Substitutions in a minibinder against a universal stress protein

The target was a universal stress protein from Gammaproteobacteria.

Target sequence: METYRHILLAVDLTDEGRRVAERAAAIARHCGARLTLLHVVEHVPLDLSNDLVLAQPVELDEELMREAEARLAELAESLGLADAERRIELGSTKSEIVRAARESGADLIVVGAHERHGLALLLGSTADAVLHGAPCDVLAVRVPR

Starting binder sequence: GIRVEIRYFPEVRGGREFVVLALEVSKGEVVERYVVFFQYEDPLAPFREVVDDLAEEFKRENN

In silico complex, binder last:
Amino acid sequence: METYRHILLAVDLTDEGRRVAERAAAIARHCGARLTLLHVVEHVPLDLSNDLVLAQPVELDEELMREAEARLAELAESLGLADAERRIELGSTKSEIVRAARESGADLIVVGAHERHGLALLLGSTADAVLHGAPCDVLAVRVPR
Amino acid sequence: GIRVEIRYFPEVRGGREFVVLALEVSKGEVVERYVVFFQYEDPLAPFREVVDDLAEEFKRENN
């Protein structure tokens, strides 16, 4: 394999995520690779000090998905990536990233590395979790702020 | 100016062995880091070829 053909970028819709997307786009252009933008809306369990986990109402999920789609489309357009495939999934971030990579046949997964406690060698929980199930190479990108 | 550091080494995470390429691009205190975990014997050429592009993007943003 001489170069990547299909890159899957997991985007967290933050300013850091925008810069990661710029870098993934540059890699895709250099490789002549197709780029897919994926954002995962997580089910956020409510832990109300009683260790209860409440399911989110369907109406909340639909609203979060619609908002995520709008934000991802805006990001894609602002980076000149309007032609890139966009996917919004609802579920566990690691599971949905791995599933999307398998379904699309991606040969590179790009994730952001955001350490909330500093610039240690840790990649963050998402990158580590994706590595366990990834069907292809994984690139973790750490950009300032 | 711009500094580029590349390291290439094996690493074990979660009981799995990877070949890792770690790239760090910096100017003063501004640092970007890229870590690729290869699942297969993948040629380094595609990623090595983009290193200049990544450094150029960094340079444009940080002058």
């Amino acid at each position: 394999m001489e170069t990547y053909r299909h890159i899957l970028l997991a985007v967290d819709l933050t300013d850091e995520g925008r810069r990661v997307a710029e870098r993934a786009a540059a890699i895709a252009r250099h490789c002549g690779a197709r780029l897919t933008l994926l954002h995962v809306v997580e089910h956020v369990p409510l832990d109300l000090s009683n260790d209860l986990v409440l399911a989110q109402p369907v109406e909340l999920d639909e609203e979060l998905m619609r908002e995520a789609e709008a934000r991802l489309a805006e990001l894609a357009e602002s980076l000149g990536l309007a032609d890139a495939e966009r996917r919004i999934e609802l579920g566990s971030t690691k599971s949905e990233i791995v599933r999307a990579a398998r379904e699309s046949g991606a040969d590179l997964i790009v994730v952001g590395a955001h350490e909330r406690h500093g610039l240690a060698l840790l990649l963050g929980s998402t990158a580590d979790a994706v590595l366990h199930g990834a069907p292809c190479d994984v690139l973790a990108v750490r950009v300032p702020r | 100016g711009i500094r580029v550091e590349i390291r290439y080494f094996p690493e074990v995470r979660g009981g799995r062995e990877f070949v890792v390429l770690a790239l760090e691009v910096s100017k003063g205190e501004v640092v970007e880091r890229y870590v690729v975990f290869f699942q297969y014997e993948d040629p380094l050429a595609p990623f090595r070829e983009v290193v200049d592009d990544l450094a150029e993007e960094f340079k444009r943003e940080n002058n």

All structures and outcomes here were computed by prediction, and none was measured.

1. Arg13Trp, in the binder's first strand, left predicted binding about the same, so the starting design remained the incumbent. The arginine had formed a salt bridge with target Asp128, whereas the tryptophan lay against target Asp128 and Leu131. Packing by the broad ring may have compensated for the lost charge pair.

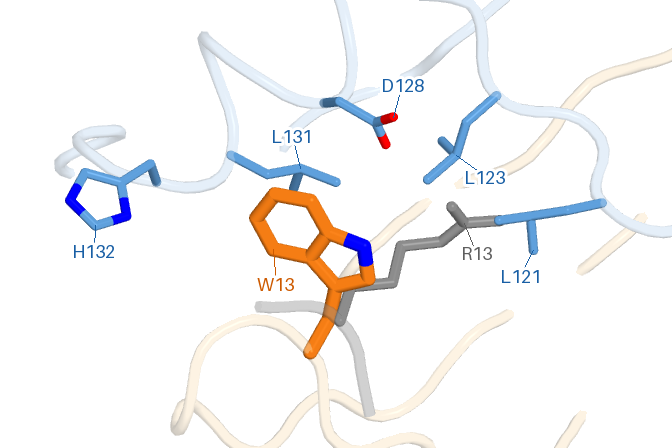
Arg13Trp, with the old side chain in gray, the new one in orange, and target residues including Asp128 and Leu131 in blue. The close-ups each come from a single predicted structure, whose polar contacts are dashed; the text goes by what most predictions agree on, which may be fewer bonds.

2. Pro46Val and Glu49Gln, both in the binder's helix, came out level with the incumbent in the prediction. Residue 46 shifted its contacts from target Glu2 and Thr3 to Thr3 and Tyr4, while residue 49 rested against target His30 with or without its charge. Elsewhere, binder Tyr34 and Phe47 lost contact with target Leu139, at no evident net cost.

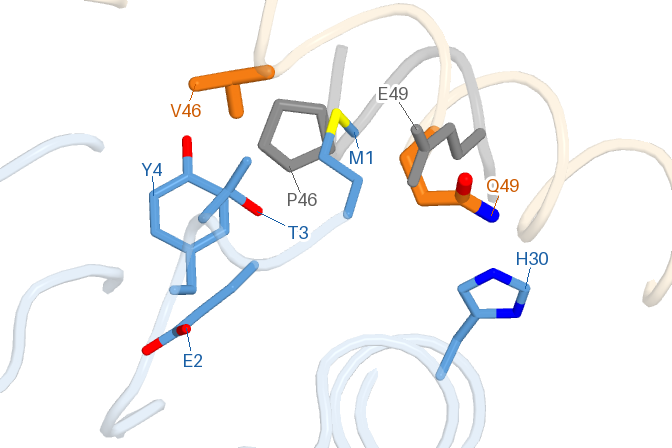
Pro46Val and Glu49Gln beside target Glu2, Thr3, Tyr4 and His30.

3. Pairing Tyr34Glu in the third strand with Phe47Trp in the helix made little difference to predicted binding. Tyr34 had hydrogen-bonded to target Arg23 and packed against it, Leu139 and Val141. The glutamate instead formed a salt bridge and a backbone hydrogen bond with target Arg142, while residue 47 moved from target Leu139 to Tyr4. These new interactions may have offset the losses, which included binder Glu32's salt bridge to target Arg23.

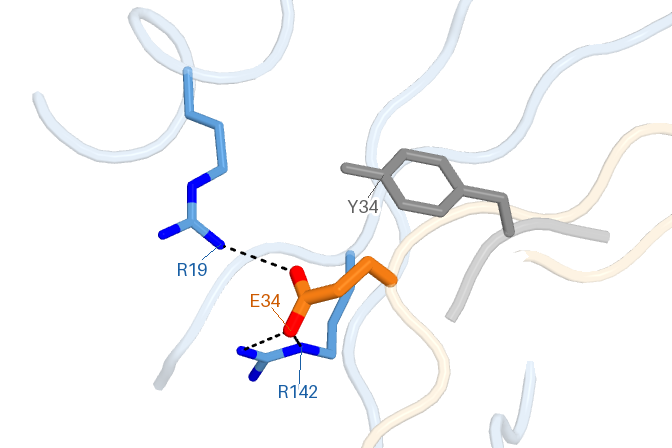
Tyr34Glu with target Arg19 and Arg142, the old binder overlaid on the new pose.

4. The design carrying Arg13Glu and Phe37Ala came out behind in the prediction. It could not be placed reliably on the target, so only the old contacts offered clues. Glutamate put a negative charge where arginine had paired with target Asp128, and alanine removed a third-strand ring that had covered target Leu123 and Leu131. Either substitution, or both, could have been responsible.

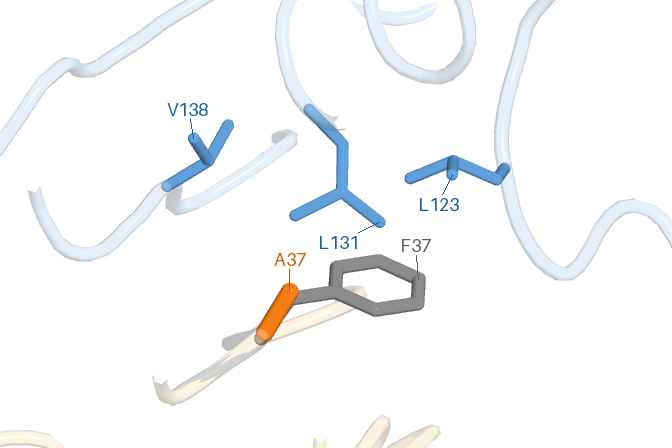
Phe37Ala with target Leu123, Leu131 and Val138.

5. Val50Thr, in the helix, was predicted to be roughly neutral. Valine had sat against target Ile27 and His30, while the similarly shaped but more polar threonine only grazed target Tyr4. Binder Phe47 also lost contact with target Leu139. The contacts did not explain why these losses were tolerated.

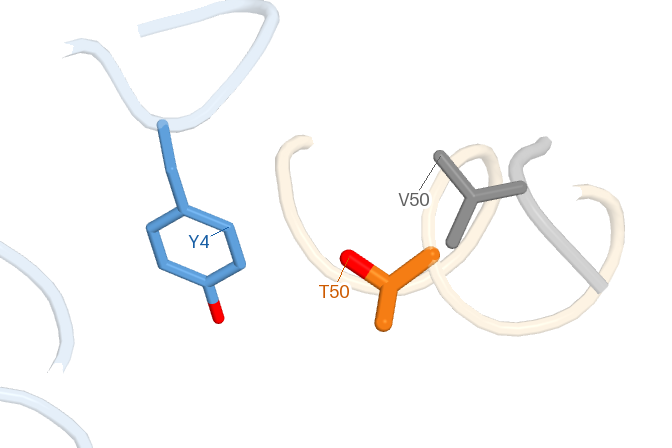
Val50Thr near target Tyr4, with the old binder superimposed on the new pose.

6. With Val12Ile in the first strand, predicted binding was essentially unchanged. Neither side chain touched the target consistently, so the extra carbon presumably had little to contribute to the interface.

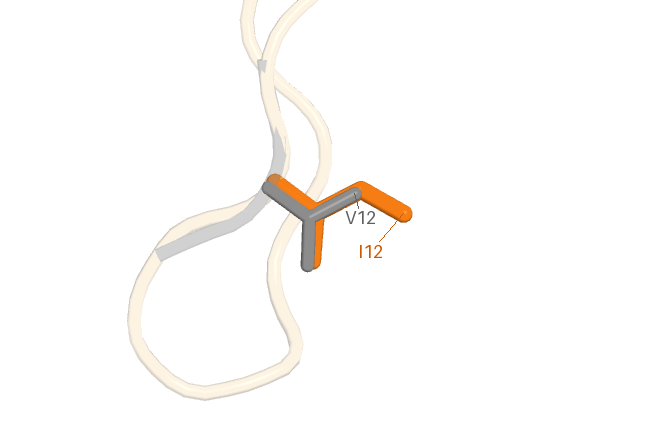
Val12Ile, with no target residue near enough to be drawn.

7. Gln39Phe, in the loop after the third strand, tied with the incumbent in the prediction. Phenylalanine gave up glutamine's hydrogen bond to the backbone of target Cys136, but packed against Cys136 and Asp137. Its own backbone still bonded to target Asp137, illustrating how a main-chain contact can survive a large change in side-chain chemistry.

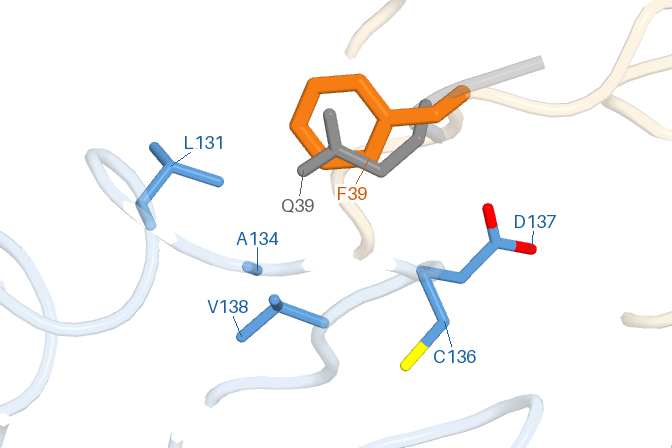
Gln39Phe alongside target Cys136, Asp137 and their neighbours.

8. Leu54Asn, in the helix, was predicted to impair binding. Leucine had nestled against target Arg23 and Ile27, and the new design had no dependable binding position. Arginine's long carbon stem can form a nonpolar surface with a nearby isoleucine, and a polar amide probably suited that surface poorly.

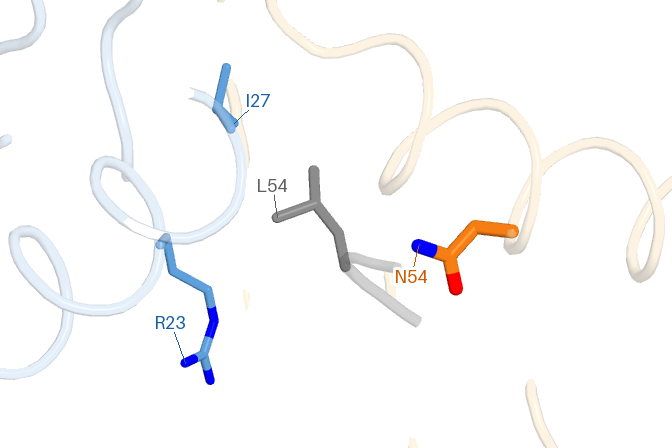
Leu54Asn placed on the incumbent's pose, with target Arg23 and Ile27.

9. Together, Tyr40Pro and Glu57Val fell behind the incumbent in the prediction. Tyr40, in a loop, had only brushed target Pro135 and Asp137, while Glu57, in the helix, had leaned on target Arg23. The new complex was too uncertain to interpret. Proline might have constrained the loop, or valine, which is uncharged and less suited to helices, might have been a poor replacement beside the arginine.

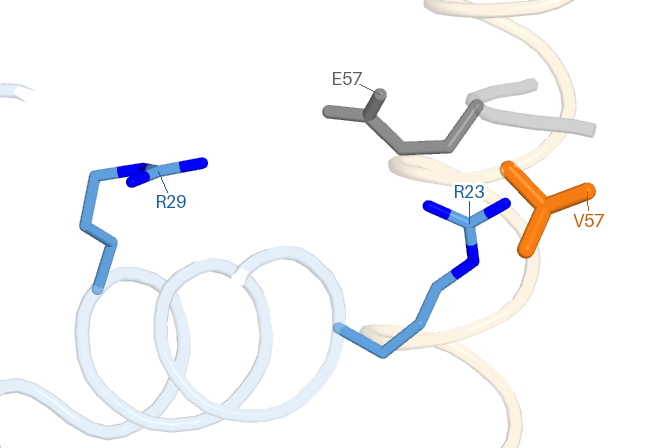
Glu57Val overlaid on the incumbent's pose, with target Arg23 and Arg29.

10. Tyr34Arg came out behind in the prediction. The aromatic ring that had spanned target Arg23, Leu139 and Val141 was gone, and no reliable arrangement emerged. Since glutamate had been tolerated here in design 3, albeit alongside Phe47Trp, losing the ring seemed an incomplete explanation. Repulsion from target Arg23 or Arg142 was a plausible contributor.

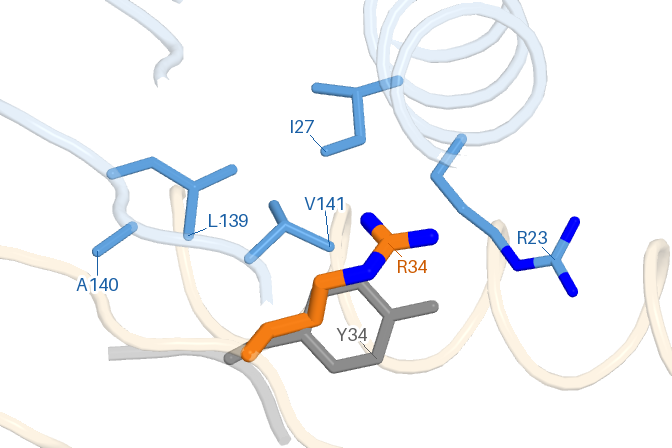
Tyr34Arg set on the incumbent's pose, near target Arg23, Leu139 and Val141.

11. Predicted binding suffered with Arg16Tyr, in the second strand. Arginine had hydrogen-bonded to the backbone of target Leu131 and His132, and without it the binder's placement became uncertain. Its flexible side chain can donate hydrogen bonds to several carbonyls at once, which tyrosine's single hydroxyl probably could not reproduce.

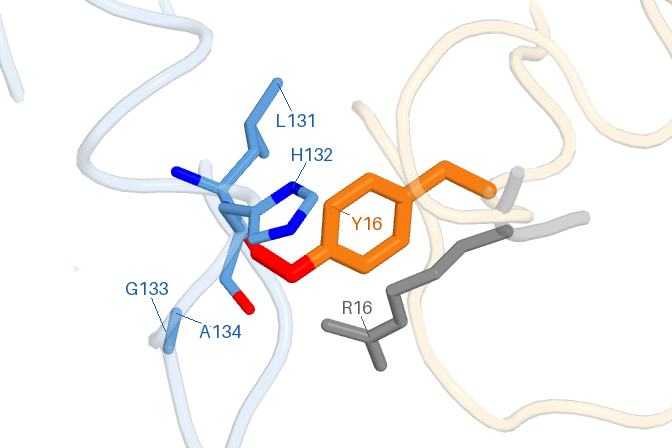
Arg16Tyr facing target Leu131, His132, Gly133 and Ala134.

12. Arg33Glu, in the third strand, was predicted to improve binding, and this design became the incumbent. Residue 33 kept its main-chain hydrogen bond with target Arg142, and the glutamate added both packing and a salt bridge to that same residue. The likely benefit was that strand pairing now held opposite charges side by side, where it had previously held two arginines.

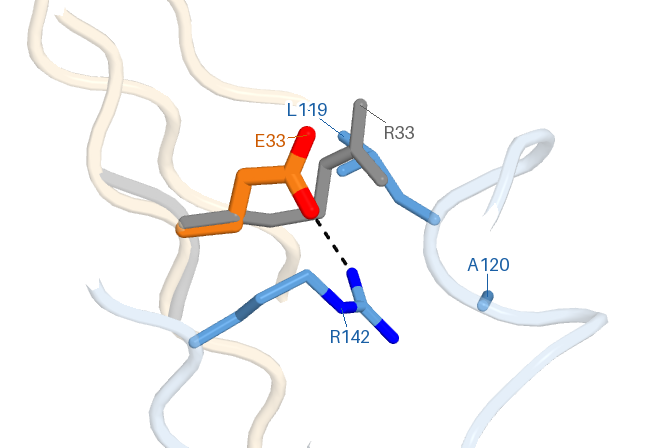
Arg33Glu with target Leu119, Ala120 and Arg142.

13. Tyr40Pro, made alone on the new incumbent, had no appreciable effect on predicted binding and was not kept. Neither residue held a steady contact with the target in this background. That cast suspicion on Glu57Val in design 9, although the presence of Arg33Glu made the comparison imperfect.

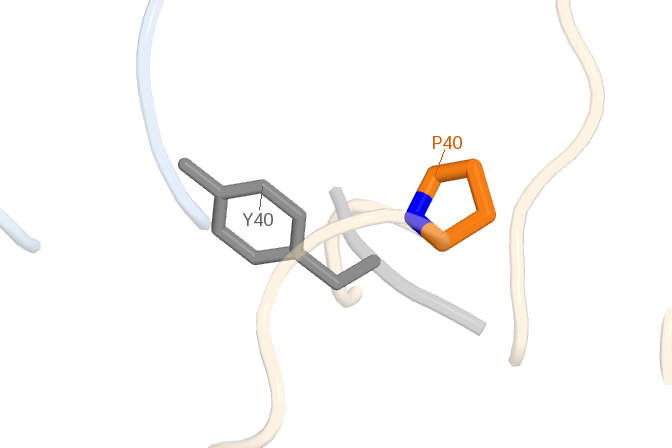
Tyr40Pro, with no target residue within drawing range.

14. Phe18Met in the second strand and Leu54Phe in the helix were jointly predicted to impair binding. Residue 18 still touched target Leu131, and residue 54 still touched target Ile27, so the contacts did not account for the decline. A poorer fit of shape was possible at either site, even though both remained hydrophobic.

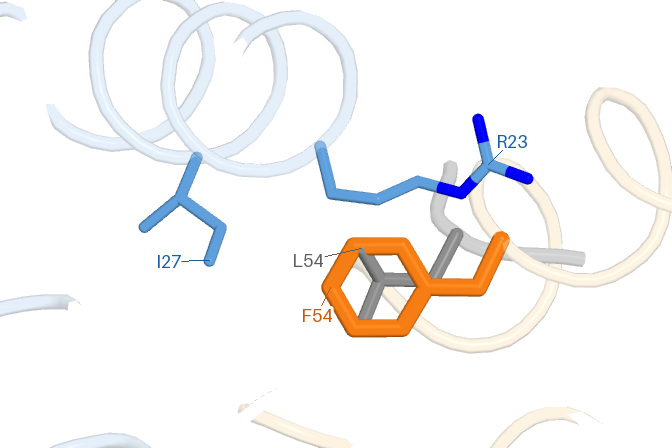
Leu54Phe next to target Arg23 and Ile27.

15. The helix substitutions Glu49Asn and Asp53Phe came out ahead in the prediction, and both joined Arg33Glu in the incumbent. Asp53 had hydrogen-bonded to target His30, whereas phenylalanine packed against target Ala26 and His30. Residue 49 exchanged a backbone hydrogen bond to target His30 for contact with target Met1. Covering the target's helix with an aromatic ring may have helped, but neither substitution was tested alone.

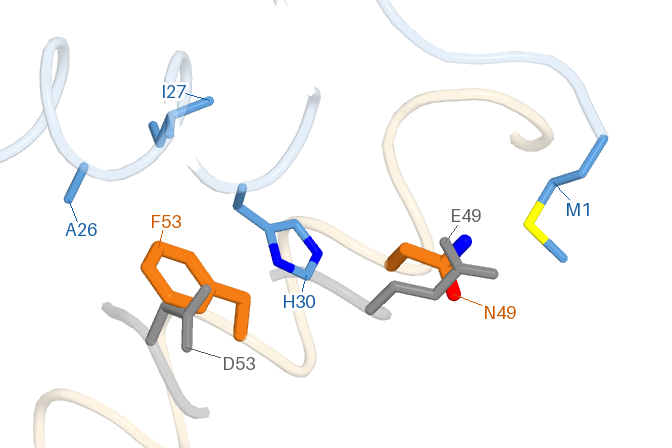
Asp53Phe and Glu49Asn with target Met1, Ala26, Ile27 and His30.

16. Phe37Asp left the design far behind in the prediction. Phenylalanine had packed against target Leu123 and Leu131 while its backbone paired with target Val138, and the aspartate design found no convincing placement. Burying a carboxylate against leucines is costly, which may explain why this loss exceeded that of design 4, where alanine occupied the position.

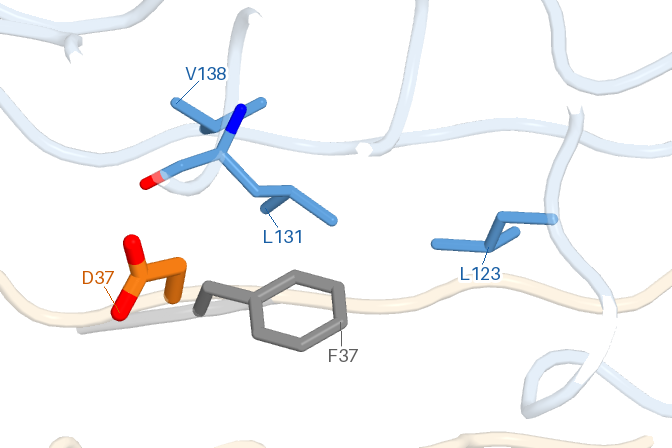
Phe37Asp beside target Leu123, Leu131 and Val138.

17. Phe47Ala, in the helix, was predicted to improve binding greatly and was carried into the incumbent. The ring had touched target Tyr4 and Leu139, whereas alanine bonded to Tyr4 through its backbone. Binder Phe53 also gained contact with target Ile27, while binder Glu61 lost a salt bridge to target Arg23. A smaller residue may have let the helix settle more favorably, although bulky tryptophan had been tolerated in design 3, and the contacts alone did not explain so large a gain.

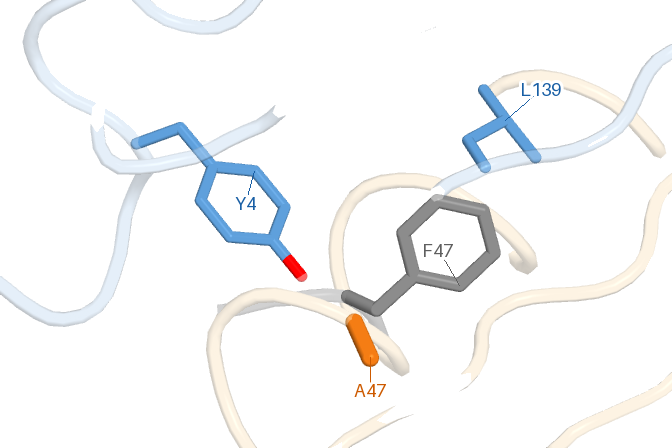
Phe47Ala with target Tyr4 and Leu139.

18. Phe38Leu, in the third strand, roughly matched the incumbent in the prediction and was not retained. Leucine lay against target Asp137 as phenylalanine had, suggesting that this contact did not require a ring. Binder Gln39 gained hydrogen bonds with target Cys136 and Asp137 without a clear net benefit.

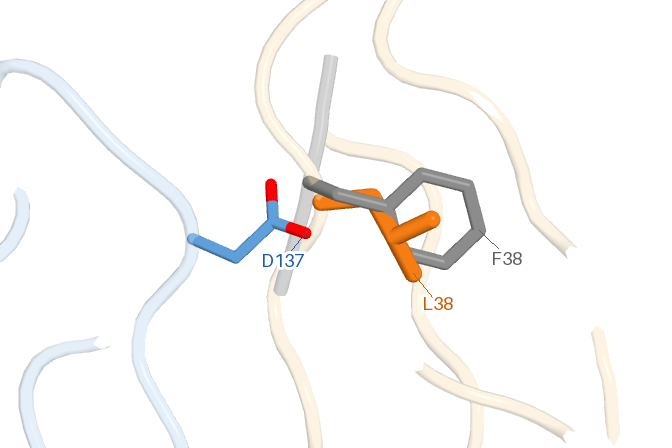
Phe38Leu against target Asp137.

The best overall was design 17, which combined Arg33Glu, Phe47Ala, Glu49Asn and Asp53Phe. It came out far ahead of the start in the prediction, with a confidently modelled interface.

Final binder sequence: GIRVEIRYFPEVRGGREFVVLALEVSKGEVVEEYVVFFQYEDPLAPARNVVDFLAEEFKRENN

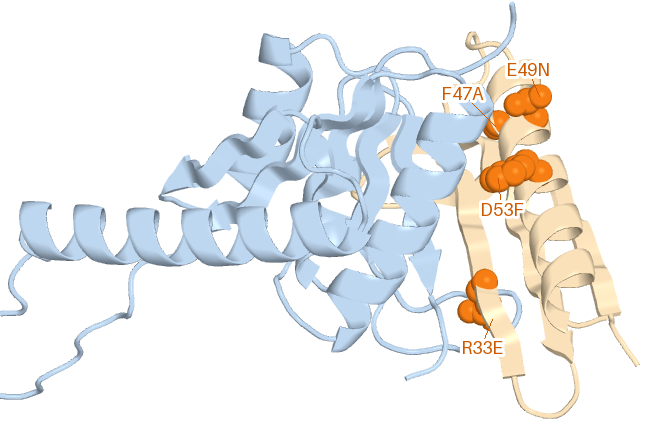
The whole final complex, with the target in pale blue, the binder in pale orange, and side chains that differ from the start as orange spheres.

The predictions favored a binder whose third strand paired with the target's, using the backbones of binder residues 33, 35 and 37 to meet target Arg142, Ala140 and Val138. Along this strand, they preferred glutamate at 33 beside target Arg142 and a large hydrophobic residue, phenylalanine, at 37 over target Leu123 and Leu131. Tyrosine at 34 supplied both packing and a hydrogen bond to target Arg23. On the second strand, they favored arginine at 16, donating hydrogen bonds to the target's backbone.

In the binder's helix, the predictions favored a small residue at 47, leucine at 54 against target Ile27, and Asn49 together with Phe53. In the final model, that asparagine hydrogen-bonded to target His30 and the ring covered target Ala26, Ile27 and His30. Binder positions 12, 13, 38, 39, 40 and 50 tolerated the single substitutions tried.

The choices to avoid, by these predictions, were aspartate at binder position 37 above all, then arginine at 34, tyrosine at 16 and polar asparagine at 54. Arg13Glu with Phe37Ala, Tyr40Pro with Glu57Val, and Phe18Met with Leu54Phe were disfavored as pairs.